Designing a minibinder against DhaM

The target was DhaM, the phosphoryl donor subunit of dihydroxyacetone kinase from Bacillota. The site was a largely helical surface flanked by loops, and the binder had 88 residues.

Target sequence: MVGIVVVSHSFDLAKDIKKLCKEIASNAHIAAAGGTEDGRFGTDVKRIIDAINEVYSEDGVIIIFDMGSAYNSAEMAVDCIDECKKDKIEIIDTAFVEGSLTAAVEAGIGKNIDEIKRILNTMCLNKMP

Starting binder: GPYRIPDPELAAKVLRSLEKHIRRFARQAAENVTPESEDWVRSNYEWFRSVGDILAASPLSPADRALLDALRREADRAYDDFFRELRQ

The two are predicted to dock like this:
């Protein structure tokens, strides 16, 4: 099953999105990364790495982010992940709430990373820096 | 808690990722000197400063500290050049 990581500058927002996704798609493999303990970094790269590793499988991982700084931190996290996993991890520019819900549902019914990416690209907001 | 990276291997990987980001930023900022790019330039520069401060507090080799210092100067230069050229 494709794993989903939701990355936000806000800890509470990422957690609430994860909770909502699990209510709609209870079997989804989803992790949240957001905020820092004292707010200095915005989005914690280590927390994103841990979230990726939590949901990683041979089916890959989709990362969805809320803002441009979260994208930078997600890209940095992927740069730090083991080389053998990197080509199975995709950072997708899509609507944060609607895209995360869609990704969770589609992953839960067995869609692969390319199928999910096509759907998410229809909701692109050009948030990438 | 202190925002530093206690693992030297992770700190080195973060530095290499920061190098990639700063080099790309410097190129893109120089190529896109327009008012529409201003918020993007400010946002990226603030992010580089934040990561740079974390790395400065982290266990880096002397060579990697020198690289960090050079990268921070490159980001500062690209930022300053963008706003100088934007004015004229």

All structures and binding effects here came from computational prediction, not from experiments. A script mutated the best design so far, called the reference. Mutated residues always belong to the binder, and the residues they touch to the target.

The first design combined Ser17Asn, Arg24His and Trp47His. Ser17 had hydrogen-bonded to Asp79, Arg24 had formed a salt bridge with Glu75, and Trp47 had lain against Asn72 and Met76 while hydrogen-bonding to Ser73. Following these mutations, predicted binding was greatly reduced. No reliable pose emerged, and no single change could be blamed.

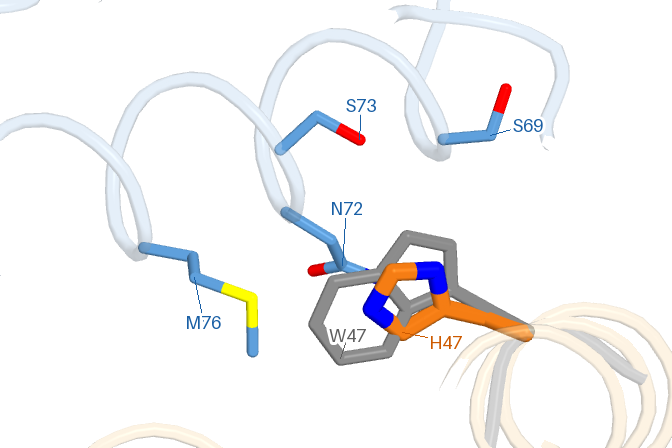
Trp47His overlaid on the earlier pose near Asn72, Ser73 and Met76, with the old side chain gray, the new one orange and target residues blue. In every panel, a dashed line is a polar contact in that particular model; the text goes by what most predictions agree on, which may be fewer bonds.

Leu18Ile altered a first-helix residue that only grazed Met76. With the reference as the baseline, it sharply lowered predicted affinity. The binder had no dependable placement, perhaps because isoleucine's branching near the backbone disturbed the helix's packing.

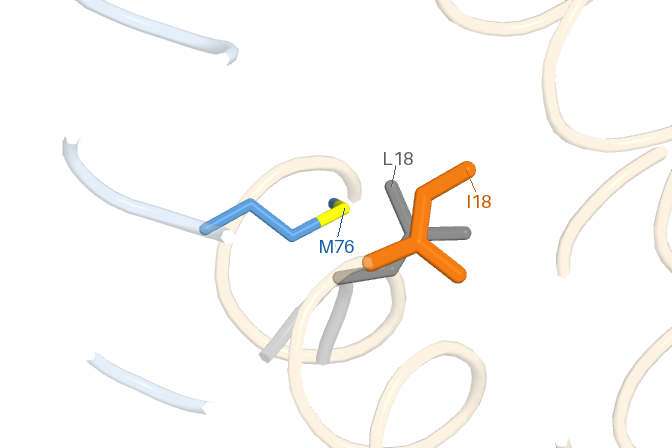
Leu18Ile beside the target's Met76.

Tyr3Asp replaced a loop residue resting on Asp38 and Arg40. Judged against the reference, its modelled hold was firmer, and it was carried forward. Asp3 touched only Arg40, and this charged target loop may have preferred a more polar neighbour than an aromatic ring.

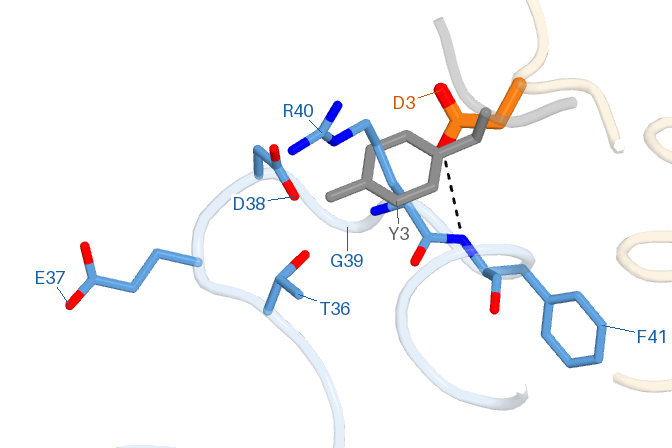
Tyr3Asp by the target loop carrying Asp38 and Arg40.

His21Gln changed a residue that hydrogen-bonded to Glu75 and leaned on Met76. The result was a predicted affinity gain and a new reference. Gln21 kept the bond to Glu75 and added one to the backbone of Asn72, probably because its flexible amide could reach both.

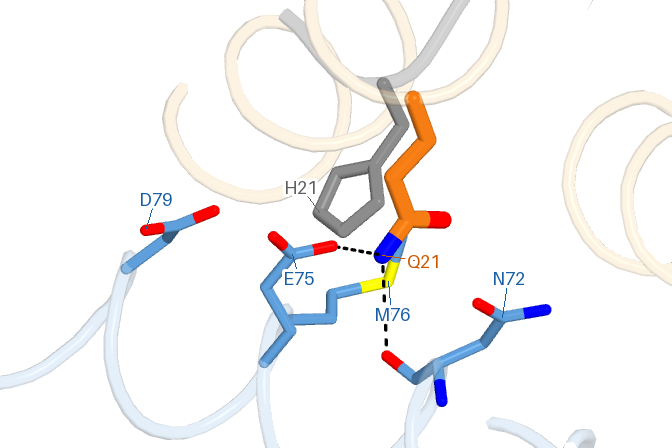
His21Gln among the target's Asn72, Glu75 and Met76.

Arg24Trp replaced an arginine that paired with Glu75 and touched Pro129. This variant was dropped, as it was predicted to bind far worse. Trp24 merely brushed Pro129, and the binder's Lys20 also lost its salt bridge to Glu75, likely leaving that acid poorly compensated.

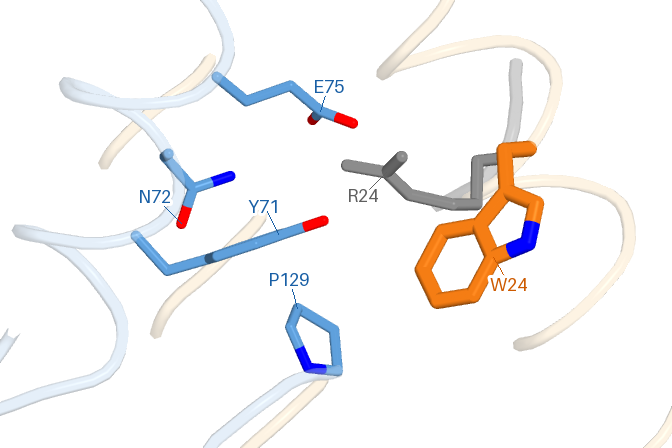
Arg24Trp near the target's Glu75 and Pro129.

Leu10Ala, Ser17Arg and Arg24Lys came together, at positions touching Cys80, Met76 and Asp79, and Glu75 and Pro129, respectively. Afterwards, computed binding was much weaker. No trustworthy pose remained. A long arginine may have crowded serine's spot, but it was not tested alone.

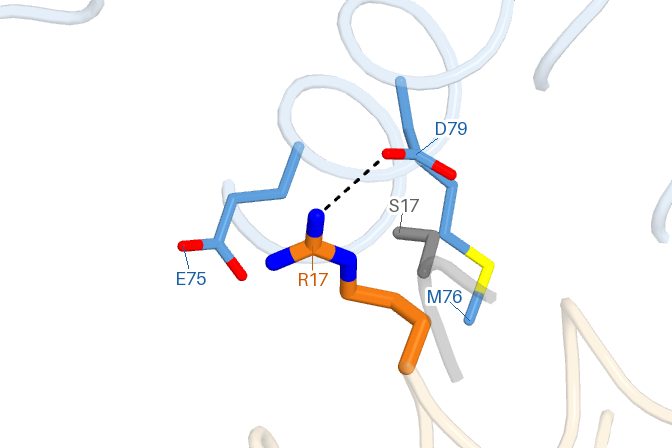
Ser17Arg facing the target's Glu75, Met76 and Asp79.

Ser43Glu changed a second-helix residue with no lasting target contact. It kept predicted affinity about at baseline and was not adopted. Glu43 reached Ser69, a contact apparently worth little.

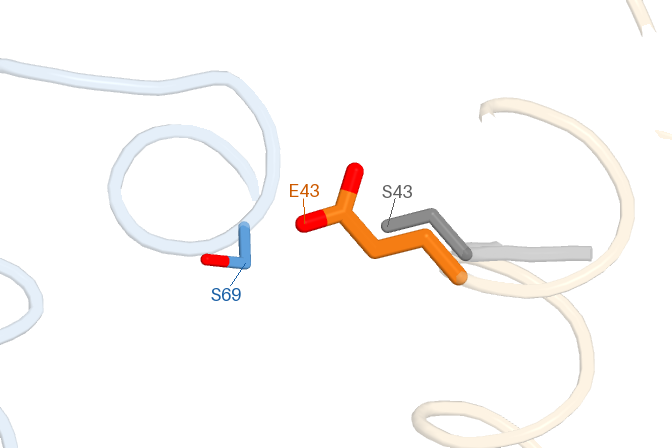
Ser43Glu next to the target's Ser69.

Next came Asp3Arg, Ile5Phe and Ala57Asn. Asp3 had rested on Arg40, Ile5 had skimmed Phe41, and Ala57 had no steady partner. The modelled grip was firmer, and all three entered the reference. Arg3 touched Thr36, hydrogen-bonded to the Thr43 backbone and formed a salt bridge with Asp44, while Phe5 grazed Val45 and Asn57 stayed clear. Arginine's reach was a plausible explanation, though it was not isolated.

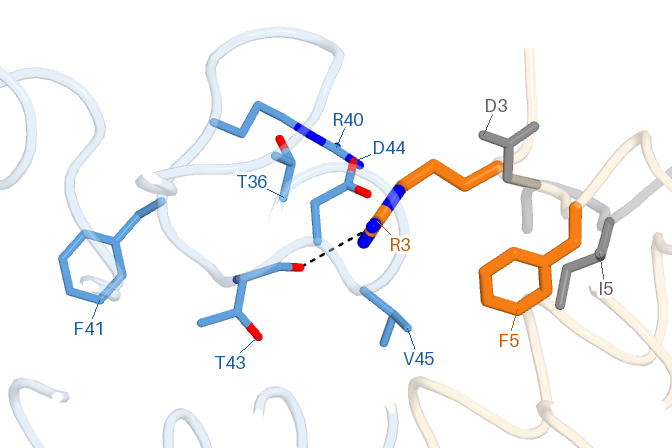
Asp3Arg and Ile5Phe near the target's Thr36, Thr43, Asp44 and Val45.

Lys20Glu reversed the charge of a residue bridging Glu75 and Asp79. It brought a large predicted affinity loss. Glu20 made no stable contact, presumably repelled by the acids that lysine had attracted.

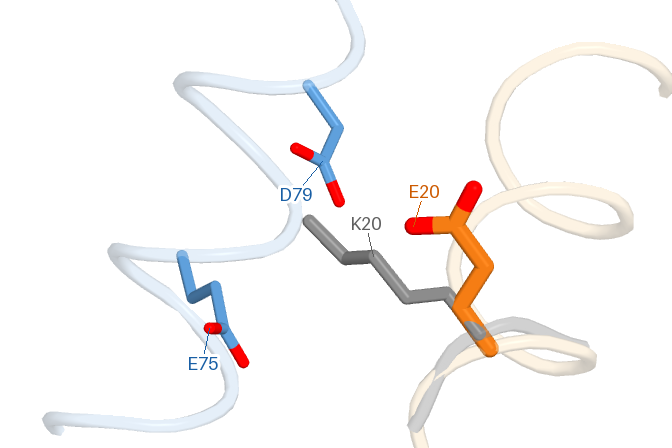
Lys20Glu opposite the target's Glu75 and Asp79.

Leu18Ile returned with Lys20Phe and Trp47Val. Leu18 had packed against Met76, Lys20 had paired with Glu75 and Asp79, and Trp47 had covered Ser69, Asn72, Ser73 and Met76. The design was discarded, with far poorer predicted binding. It found no convincing pose, plausibly because it lost both a charge and a broad ring while repeating a damaging mutation.

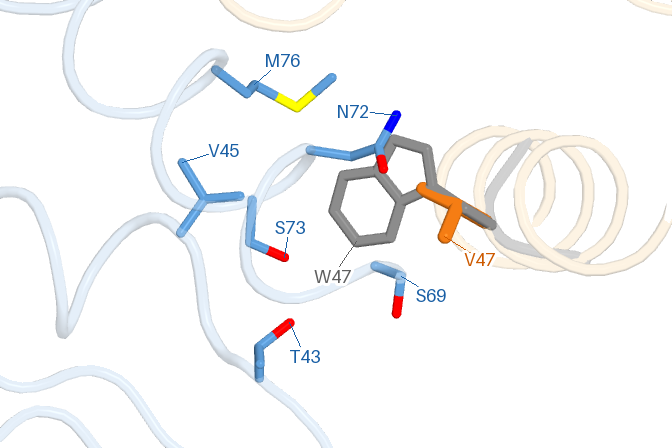
Trp47Val overlaid on the earlier pose near the target's Ser69, Asn72, Ser73 and Met76.

Lys13Tyr swapped a residue lying against Cys80. Following it, predicted binding fell steeply. Tyr13 still touched Cys80, but the binder's Gln21 lost a hydrogen bond to Asn72 and its Trp47 left Ser69. The ring may have nudged the binder out of position.

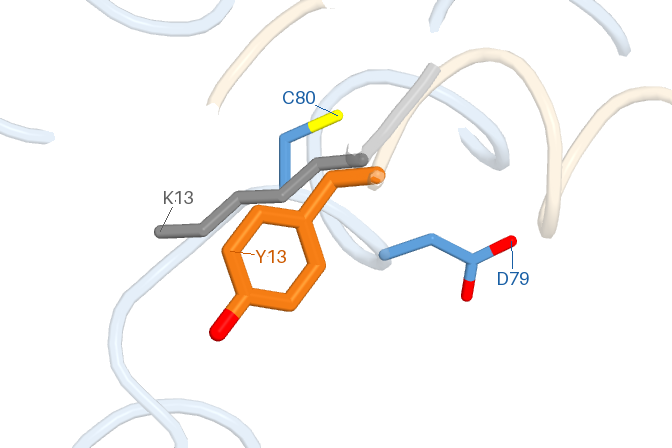
Lys13Tyr beside the target's Asp79 and Cys80.

Lys20Tyr, Arg24Tyr and Trp47Met replaced the basic residues facing Glu75 and Asp79 and the ring over Asn72, Ser73 and Met76. Relative to the reference, they greatly lowered expected affinity. The pose became uncertain. Tyrosine cannot form salt bridges and methionine lacks tryptophan's flat face, so each could have contributed.

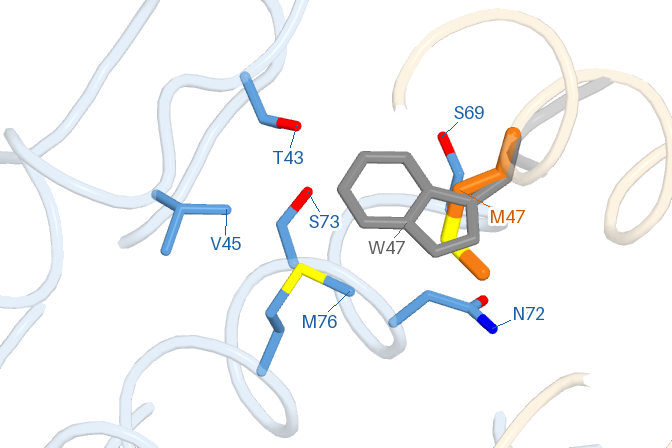
Trp47Met overlaid on the earlier pose near the target's Asn72, Ser73 and Met76.

Another design carried Lys13Pro, Ser43Asn and Asn44His. Lys13 had touched Cys80, Ser43 had brushed Gly68 and Ser69, and Asn44 had hydrogen-bonded to Asn72. Its modelled hold was far looser. Pro13 and His44 preserved their predecessors' interactions and Asn43 had none, so contacts explained little. Proline may have strained the first helix.

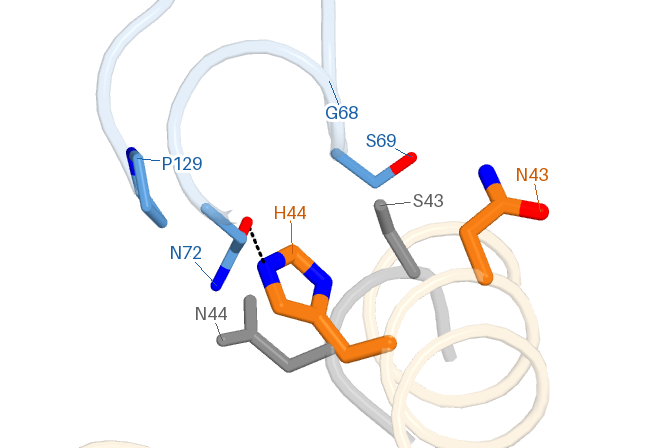
Asn44His and Ser43Asn near the target's Gly68, Ser69 and Asn72.

Leu18Phe, Asn44Thr and Ser50Glu altered a contact with Met76, a hydrogen bond to Asn72 and a position then lacking a steady partner. Together they gave a predicted affinity gain and became the reference. Phe18 stayed on Met76, Thr44 only grazed Asn72, and Glu50 skimmed Thr36, Arg40 and Thr43, while the binder's Gln21 lost its bond to Glu75. Aromatic rings often pack well against methionine, but the credit could not be assigned.

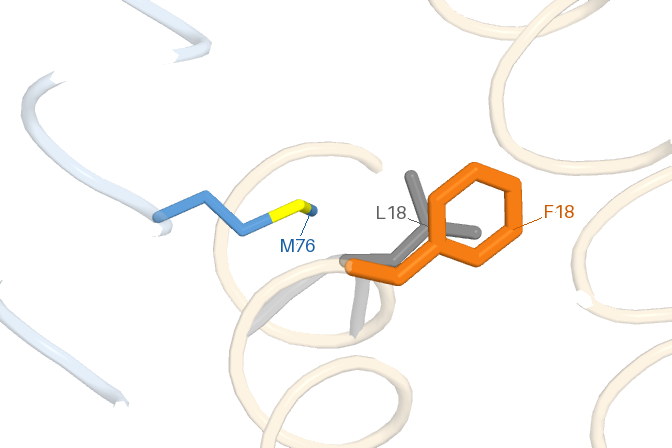
Leu18Phe against the target's Met76.

Phe5Trp, Lys13Tyr and Arg24Lys changed residues that grazed Val45, touched Cys80 and paired with Glu75, respectively. This variant was set aside, predicted to bind much worse. Trp5 packed against Val45 and the other two kept their partners, but the binder's Lys20 lost its salt bridge to Glu75. Lys13Tyr, already harmful alone, was the natural suspect.

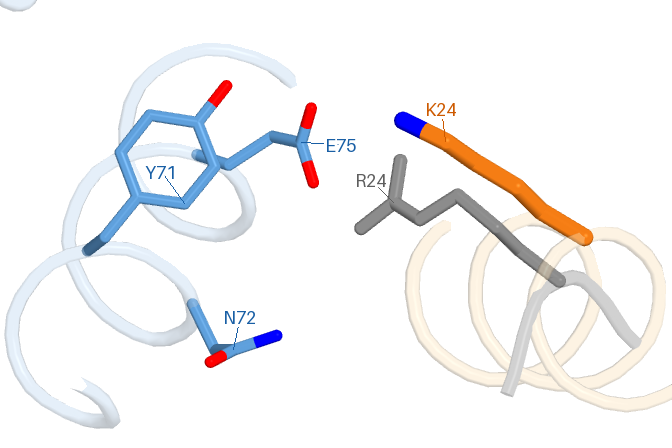
Arg24Lys near the target's Asn72 and Glu75.

Leu10Gln replaced a leucine nestled against Lys46 and Cys80. With it, computed binding was reduced. Gln10 left Cys80 and only brushed Lys46 and Ile49, suggesting that this spot suited leucine's shape and nonpolar surface.

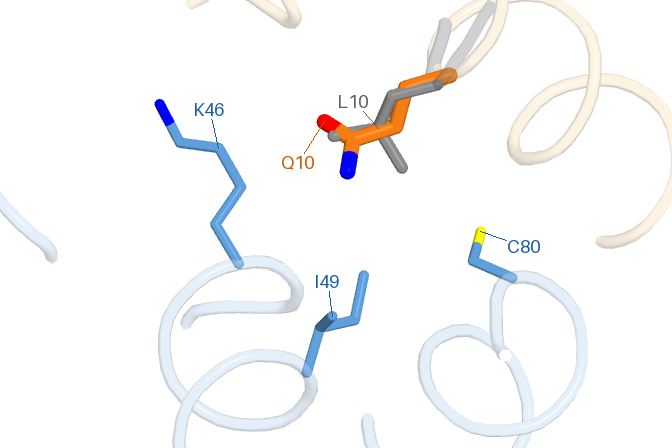
Leu10Gln among the target's Lys46, Ile49 and Cys80.

Phe5Glu, Lys13Tyr and Ser17Tyr changed a light contact with Val45, packing against Cys80, and a serine that touched Met76 and hydrogen-bonded to Asp79. Against the reference, they sharply lowered predicted affinity. No credible pose was found, possibly because tyrosines a helical turn apart crowded the interface.

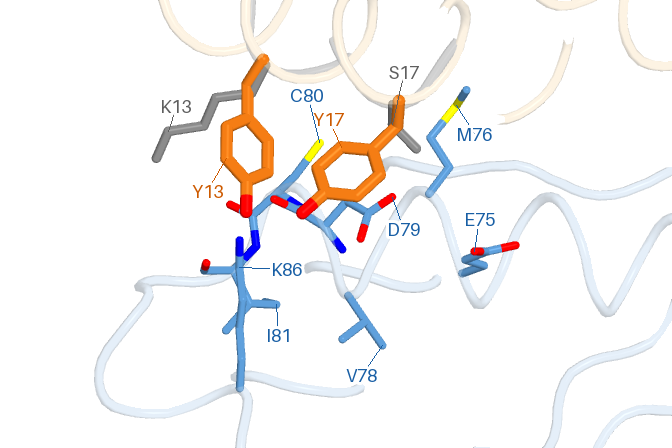
Ser17Tyr and Lys13Tyr overlaid on the earlier pose near the target's Met76, Asp79 and Cys80.

Leu10Ile, Lys13Ala and Ser43Ala altered residues touching Lys46 and Cys80, Cys80 alone, and, faintly, Ser69. The modelled hold was looser. Ala13 still reached Cys80, but Ile10 and Ala43 had no steady contacts. Losing leucine's fit may again have mattered.

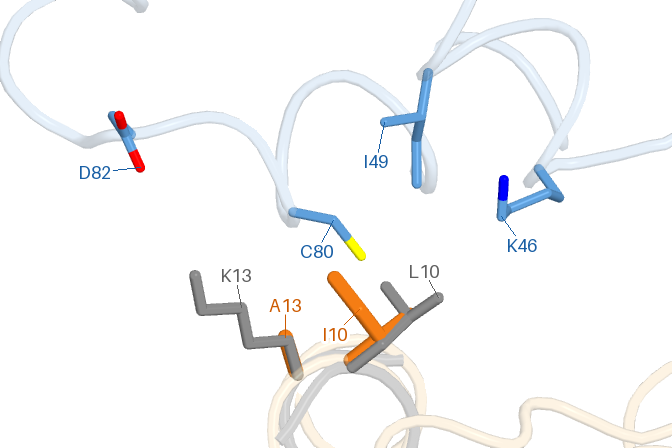
Lys13Ala and Leu10Ile near the target's Lys46, Ile49 and Cys80.

The best design overall carried Tyr3Arg, Ile5Phe, Leu18Phe, His21Gln, Asn44Thr, Ser50Glu and Ala57Asn. It was predicted to bind far better than the starting binder, with a confidently modelled interface.

Final binder: GPRRFPDPELAAKVLRSFEKQIRRFARQAAENVTPESEDWVRSTYEWFREVGDILANSPLSPADRALLDALRREADRAYDDFFRELRQ

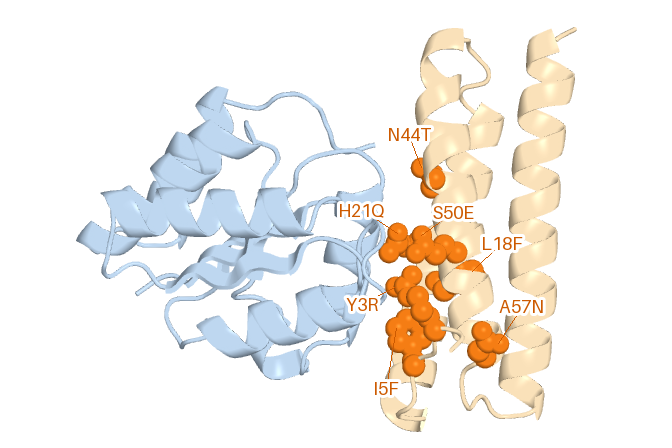
The final complex, with the target pale blue, the binder pale orange and the side chains that differ from the start as orange spheres.

The predictions favored a binder that surrounded the target's Met76 with nonpolar side chains, here Val14, Phe18, Trp47 and Val51, and met the target's Glu75 and Asp79 with positive charges, here Lys20 and Arg24. They also favored glutamine at binder position 21 for hydrogen bonding to Asn72, and leucine at 10 and lysine at 13 against Cys80. The evidence for the small Ser17 beside Asp79, the broad Trp47, Phe18, and Arg3 reaching Asp44 was less direct, since it came from combined mutations.

On the binder, the predictions argued against an acid at position 20, tryptophan at 24, tyrosine at 13, isoleucine at 18 and glutamine at 10, each of which weakened modelled binding on its own.